# Antibody Fv design against an Acidobacteriota response regulator

The target is a two-component system response regulator from an Acidobacteriota bacterium.

Target sequence: MALMPGKAKILVIDDDDKALGIARRQLEAAGYDVITSESALKLPVIVQREKPDLVLLDVEMPALRGEHVLELSKMFDFLRNIPIVLHSAKSDEELQALVAKSSARGYIRKTANHLAFIQQIEKYVLDSTQGGA

Starting Fv, numbered sequentially along each chain: VH: EVQLQESGPSLVKPSQTLSLTCSVTGDSVSSDDWSWIRKFPGNKLEYMGYIFSSGSIDYHPSLKSRISITRDTSKNQYYLQLNSVTTEDTATYYCASMTDLVWGAGTTVTVSS VL: DIVLTQSPATLSVTPGDSVSLSCRASQSIIFFLHWYQQKSHESPRLLIKYATTLASGIPSRFSGSGSGTDFTLSINSVETEDFGMYFCQQIISLPLTFGGGTKLEIK

The predicted pose of the binder on its target:
């Protein structure tokens, strides 16, 4: 599962039901197993049980900030190896700053382009399973 | 508004299986996370298990060998089974929504010969 | 497992007093802590979620504070309806765990 990018499990966290639905459909069409949550505050519990290969986290949500994600990663060994990728309409400058002050692996800007979205997801999934490729 | 109601026997004999039902109104049992929690004499609370909206389940490690949590979306119910009970399983049993953080009224189960 | 230690075990007060109840975690839980009230013959009622957020319908005399390992539930000017048990619960790590409770009783 974690060794085959097309079978990887992805957790998508976004408080917008439509955004969750769109992301799930795109990722499932690419062969991923998808878990969704409307609340970033469930992140610690969901990750411990579901053990996803990647977390796609909407940064427009007010409840969990990058510093809390960093703290969670330090507290839990299983979170240190799971890439957290920010998913946002924010500018590249804002997202680069958020990544720099958190444990996030990187970011994907929200876009209508399905192919670009899946290509970026595949890159992050492969990087996490191969240690930097 | 989410409401939960426990039902089942109030008396179970040692070595039998305790079976409880949680009836849910105001939400779909498949769209939320749900738990079973018990309160022992002496006011100690123990989390027994957690069923996620995805269908994944986590059981308390001390109960893992004898507990089962299941759900039935057509009846909008979820269930607890606890096998091989002893007098130490005497408690008030609650079901709870983990998103709304609302508890049922509780049902007291005594395990006694 | 994360152990939550509540103190004091019992707190005897007169209506109108202001009180603080303590919950300490065996390791950092950041802000992933809930407070519940349970009166006699009732189910637990959520008071505070995520350490500091007052739950819907809860009077403003209740407040929560703390982060990391040290958390406090405060009640300003206790009313007669406030007597009962108070529990903290951590929600950061499976298995989820509760504190042993504090009984708030009339002096």
């Amino acid at each position: 599962m974690a060794l085959m990018p097309g079978k990887a499990k992805i957790l998508v966290i976004d408080d917008d039901d439509k955004a969750l639905g769109i992301a799930r459909r795109q990722l499932e069409a690419a062969g991923y197993d998808v878990i969704t949550s409307e609340s970033a505050l469930k992140l610690p519990v969901i990750v411990q049980r579901e053990k996803p290969d990647l977390v796609l986290l909407d940064v427009e949500m007010p409840a969990l900030r990058g510093e809390h994600v960093l703290e969670l990663s330090k507290m839990f060994d299983f979170l240190r190896n799971i890439p957290i990728v920010l998913h946002s309409a924010k500018s590249d400058e804002e997202l680069q700053a958020l990544v720099a002050k958190s444990s996030a692996r990187g970011y994907i800007r929200k876009t209508a382009n399905h192919l670009a979205f899946i290509q970026q997801i595949e890159k992050y999934v492969l990087d996490s399973t191969q240690g930097g490729a | 508004e989410v409401q939960l109601q426990e039902s089942g026997p109030s008396l179970v004999k040692p070595s039998q299986t305790l079976s409880l039902t949680c009836s849910v109104t105001g939400d779909s049992v498949s769209s939320d996370d749900w738990s079973w929690i018990r309160k022992f004499p002496g006011n100690k609370l123990e989390y027994m298990g957690y069923i996620f909206s995805s269908g994944s389940i986590d059981y308390h490690p001390s109960l893992k060998s004898r507990i089962s949590i299941t759900r039935d979306t057509s009846k909008n119910q979820y269930y607890l089974q606890l096998n091989s009970v002893t007098t130490e399983d005497t408690a008030t049993y609650y079901c709870a929504s983990m998103t709304d953080l609302v508890w049922g009224a509780g049902t007291t189960v005594t395990v006694s010969s | 497992d994360i152990v939550l230690t509540q103190s004091p075990a019992t707190l005897s007060v007169t209506p109108g007093d202001s009180v603080s109840l303590s919950c300490r975690a065996s390791q950092s839980i950041i802000f992933f802590l809930h407070w519940y009230q349970q009166k006699s013959h009732e189910s637990p009622r959520l008071l505070i979620k995520y350490a500091t957020t007052l739950a819907s319908g809860i009077p403003s005399r209740f407040s929560g504070s703390g982060s990391g390992t040290d958390f406090t539930l405060s009640i300003n000017s206790v009313e007669t309806e406030d007597f009962g048990m108070y529990f903290c619960q951590q929600i950061i790590s499976l298995p989820l765990t509760f504190g042993g409770g504090t009984k708030l009783e009339i002096k």

Nothing here is measured in a lab: every structure and outcome comes from a computational prediction.

## The heavy-chain loops and their charged neighbors

The first mutant changes S to R at heavy position 54, M to Q at heavy position 98 and I to T at light position 91. With these changes, affinity for the target will probably increase. In CDR-H2, S54 hydrogen-bonds to target E50. The longer, positive R54 forms salt bridges with target D33 and E50, hydrogen-bonds to the backbone of V34 and lies against I35, though it also approaches the positive K9. Heavy Q98 reaches target K42, whereas M98 had no steady partner, and light position 91 stays at the fringe of contact.

The pose shifts too: heavy D32 gains a salt bridge with target K42, and heavy S56 loses its bond to E50. Arginine looks well suited to the acidic pair, but no single change can take the credit. All three carry forward in the running best.

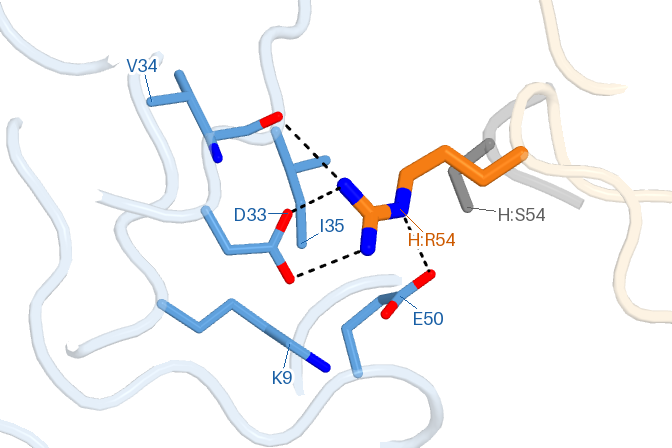
S to R at heavy position 54 near target K9, D33, V34, I35 and E50, with the old side chain gray, the new one orange and target residues blue. Only one of the repeated predictions is pictured each time, with dashes for its possible hydrogen bonds; only those that persist from model to model count as bonds in the text.

Next come D to L at heavy position 58 and L to Y at heavy position 101. With these in place, predicted binding is much weaker than for the running best. Neither residue at position 58 has a steady contact, but L101 in CDR-H3 rests on target L41, and Y101 does not. The pose moves, and although heavy D33 finds target R49, both heavy D32 and D33 leave K42. Tyrosine may be too bulky for this spot.

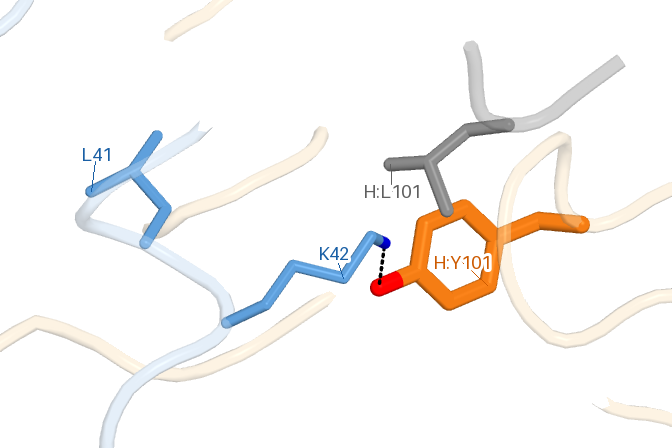
L to Y at heavy position 101, with target L41 and K42.

Another mutant combines Y to V at heavy position 50, L to F at heavy position 101 and I to Y at light position 30. In the model, it grips the target far worse. The old residues touch target V45 (heavy Y50), L41 (heavy L101), and E71 and M75 (light I30). The mutant cannot be placed reliably, so there are no new contacts to compare. Shrinking one side chain while enlarging two others plausibly spoils the fit.

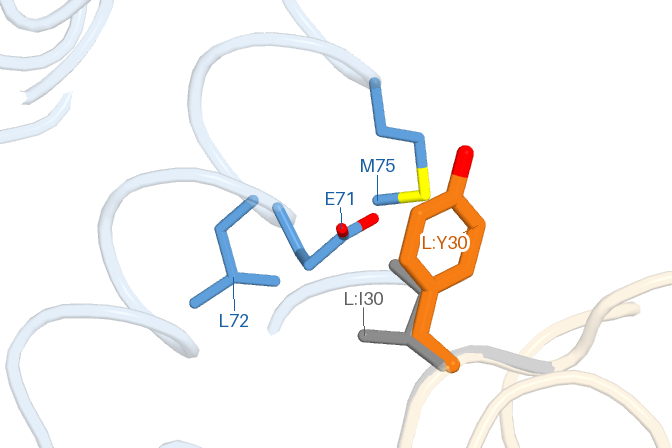
I to Y at light position 30 beside target E71, L72 and M75, with the mutant laid onto the earlier design's pose.

The binder bearing D to E at heavy position 32, D to A at heavy position 58 and F to L at light position 31 is predicted to underperform the running best by a wide margin. E32 keeps the negative charge but loses the salt bridge with target K42, suggesting that side-chain length matters. Heavy Q98 also comes off K42. Light L31 retains target H68 but gives up L72, and heavy position 58 still has no steady partner.

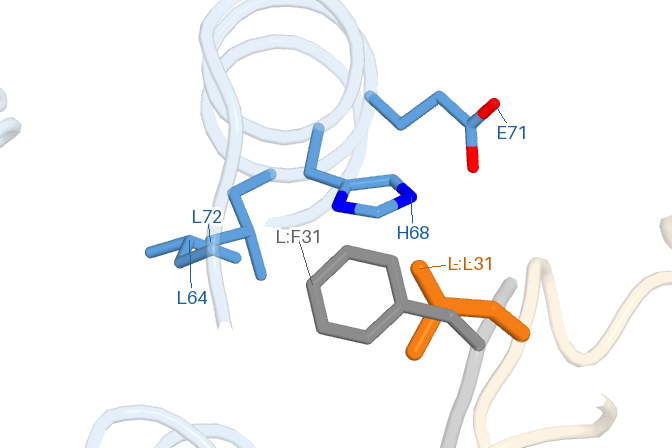
F to L at light position 31, with target L64, H68, E71 and L72.

## Around target L41 and K42

Per the model, Y to N at light position 50 probably boosts affinity. The CDR-L2 tyrosine lies against target A40, L41 and A63 and hydrogen-bonds to the backbone of A40 and L41. Asparagine keeps only the A63 contact, and heavy Y50 loosens from target V45. The contacts do not explain the gain, though a smaller residue may ease crowding. This change is made alone, so it earns the credit and joins the running best.

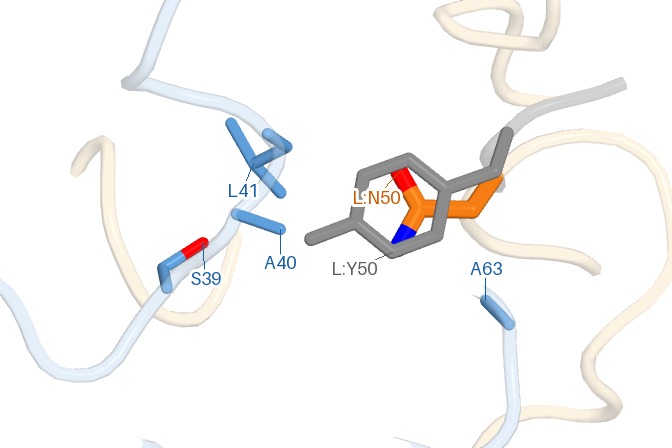
Y to N at light position 50, with target S39, A40, L41 and A63.

Against the running best, a heavy-chain mutant with R to A at position 54, S to Q at position 56 and Q to D at position 98 likely loses heavily on binding. Alanine gives up all of R54's contacts, including the salt bridges with target D33 and E50. Q56 hydrogen-bonds to target E50, whereas S56 now bonds to R49. D98 gains a salt bridge with target K42, but heavy D32 and T99 lose their bonds to it. My reading is that the new bridge merely replaces existing bonds while the arginine's loss goes uncompensated.

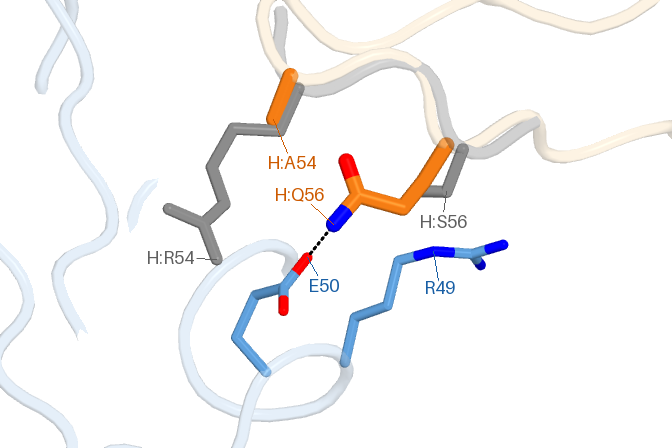
R to A at heavy position 54 and S to Q at heavy position 56 near target R49 and E50, with the old binder laid onto the new pose.

With D to E at heavy position 33, N back to Y at light position 50 and I to L at light position 92, affinity will probably drop sharply. E33 adds a salt bridge with target K42, and light Y50 touches L41. In CDR-L3, L92 still meets target P44 and M75 but lacks I92's backbone hydrogen bond to Q48. That lost bond may contribute, as may restoring a tyrosine already predicted to be less favorable than asparagine.

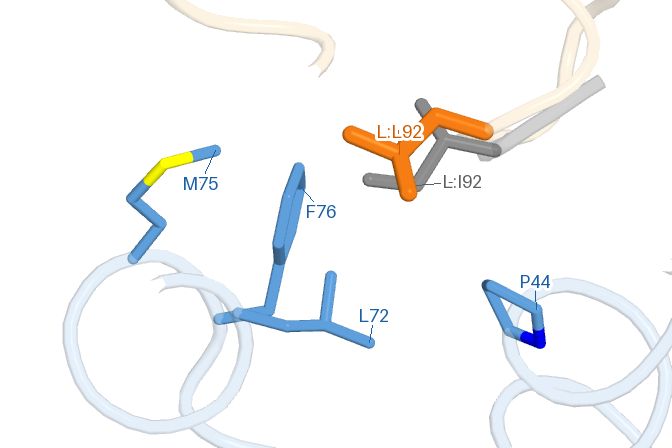
I to L at light position 92, with target P44, L72, M75 and F76.

The next mutant has L to M at heavy position 101, F to S at light position 32 and T to S at light position 53. Its modelled binding is far weaker than the running best's, and it has no dependable docked position. Light F32 normally spans target L41, P44 and L72, a greasy surface that a small, polar serine cannot cover. That makes it my main suspect, although heavy L101 also touches L41. Light T53 only grazes target A63.

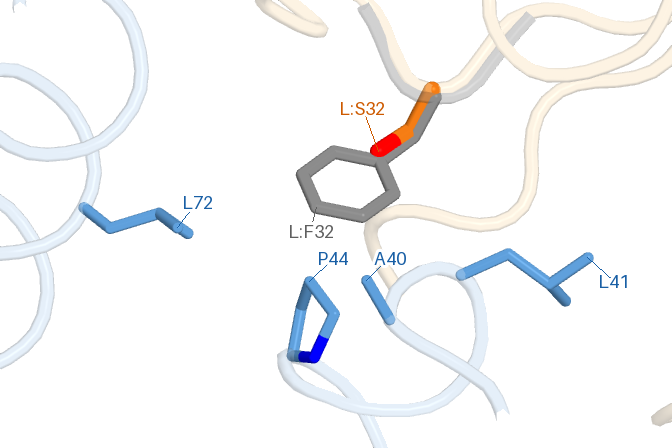
F to S at light position 32 near target A40, L41, P44 and L72, with the mutant laid onto the earlier design's pose.

With D to K at heavy position 33 alone, the binder is expected to grip the target far worse. The CDR-H1 aspartate sits against target K42, and with lysine there the model finds no convincing arrangement. Repulsion between the two lysines is a likely cause, and the added length may also hurt.

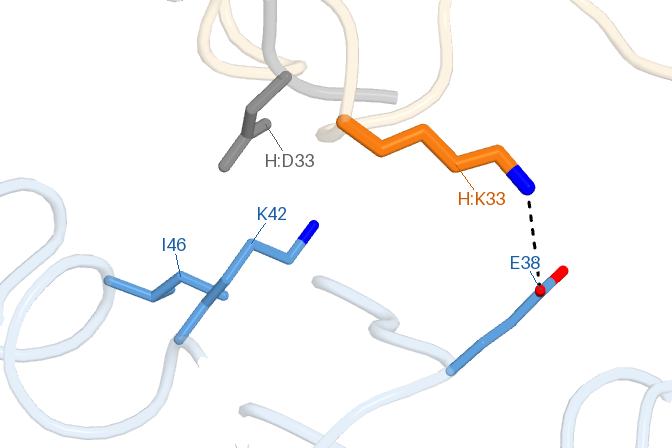
D to K at heavy position 33, with target E38, K42 and I46.

## CDR-H2 at target R49 and the light-chain hydrophobic patch

The binder bearing S to P at heavy position 56 and I to V at light position 92 underperforms the running best in the prediction. Proline touches target R49 but cannot make serine's hydrogen bond, and neighboring heavy I57 loses its backbone bond to R49. The shorter V92 keeps target P44 and Q48 but no longer reaches M75. A new salt bridge from heavy D33 to target K42 apparently does not make up for these losses.

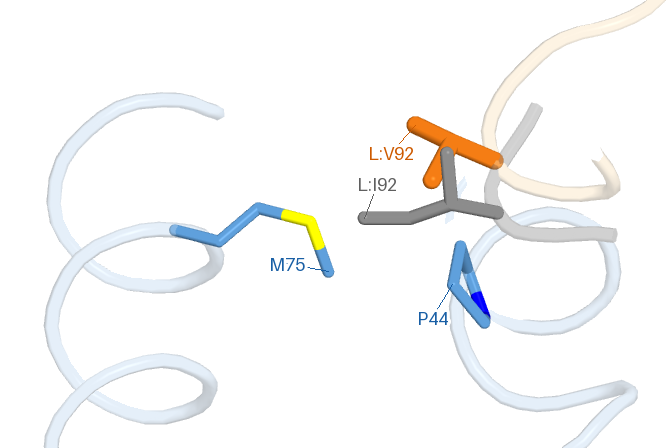
I to V at light position 92, with target P44 and M75.

Per the model, I to L at heavy position 57 with L to V at heavy position 101 probably lowers affinity a great deal. L57 loses the backbone hydrogen bond to target R49, and V101 hardly reaches L41. Heavy D32 and D33 also leave target K42. These conservative changes may be enough to alter how the loops sit.

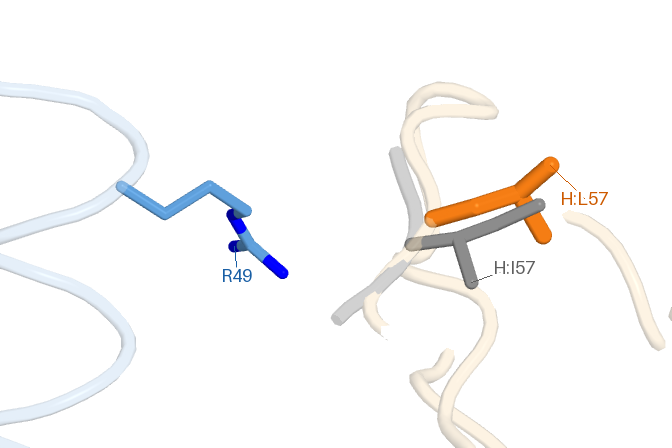
I to L at heavy position 57, with target R49.

Against the running best, F to L at light position 32 with I to Y at light position 92 likely loses badly on binding. F32 and I92 share target P44 and between them cover L41, L72 and M75. The mutant yields no trustworthy complex. Both replacements are largely nonpolar, which suggests that this patch needs the right shape as well as hydrophobicity.

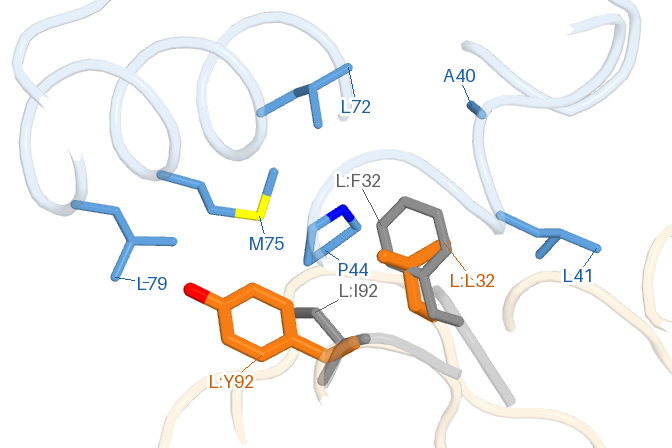
F to L at light position 32 and I to Y at light position 92, with target A40, L41, P44, L72, M75 and L79.

With S to D at heavy position 56 and F to I at light position 31, affinity will probably increase. D56 turns the hydrogen bond with target R49 into a salt bridge, and heavy D58 pairs with R49 in this model too. Light I31 keeps target L64 and H68 and adds A63. Charge matching and a snugger fit could each help, and their effects cannot be separated. Both changes enter the running best.

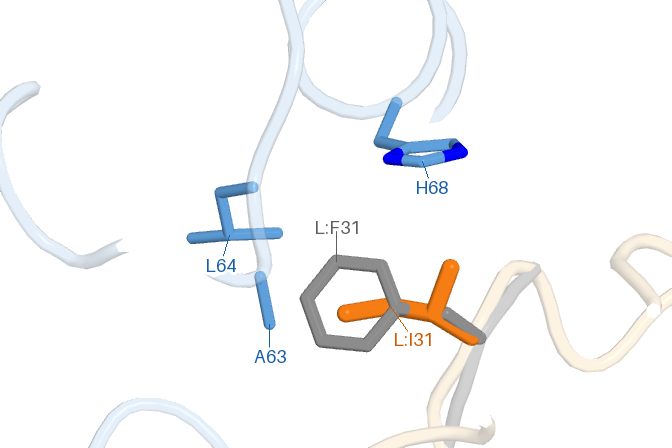
F to I at light position 31, with target A63, L64 and H68.

A further heavy-chain mutant has D to G at position 33, Y to Q at position 50 and L to H at position 101. With these in place, predicted binding is much weaker than for the running best. Glycine loses the contact with target K42, while H101 still touches L41. Q50 hydrogen-bonds to K42, which Y50 only brushed, but heavy D32 and T99 lose their bonds to it. As with D98, a new partner for K42 seems a poor trade for the established ones.

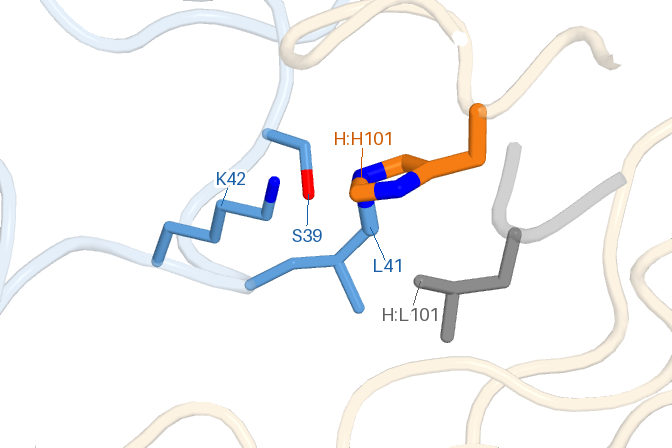
L to H at heavy position 101, with target S39, L41 and K42.

## The whole interface

The overall best carries heavy R54, D56 and Q98 with light I31, N50 and T91. It is predicted to bind far better than the starting Fv, with a confidently modelled interface.

Final sequence: VH: EVQLQESGPSLVKPSQTLSLTCSVTGDSVSSDDWSWIRKFPGNKLEYMGYIFSRGDIDYHPSLKSRISITRDTSKNQYYLQLNSVTTEDTATYYCASQTDLVWGAGTTVTVSS VL: DIVLTQSPATLSVTPGDSVSLSCRASQSIIIFLHWYQQKSHESPRLLIKNATTLASGIPSRFSGSGSGTDFTLSINSVETEDFGMYFCQQTISLPLTFGGGTKLEIK

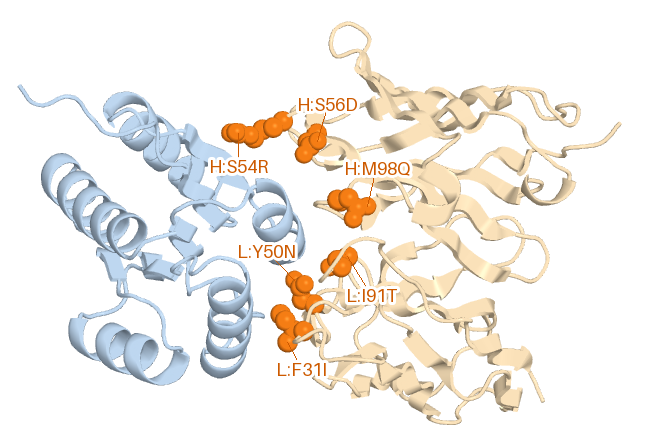
The final complex, with the target pale blue, the binder pale orange and side chains that differ from the start as orange spheres.

The predictions favor a heavy chain that matches the target's charges. Target K42 is met by the short acids D32 and D33 and the polar Q98 and T99. Target R49 takes the acids D56 and D58 plus the backbone of I57, and target D33 and E50 suit a long, positive R54.

The nonpolar surfaces favor closely fitted side chains: heavy F52 on target V45 and I46, heavy L101 on L41, light F32 across L41, P44 and L72, and light I92 on P44 and M75. Light I30 and I31 cover the area around target H68, and light position 50 does better with asparagine than tyrosine.

The clearest thing to avoid is lysine at heavy position 33, facing target K42. Every mutant that replaces heavy L101, light F32 or light I92 also fares worse, though always alongside other changes. Finally, be wary of adding a bond to K42 at the expense of those already there.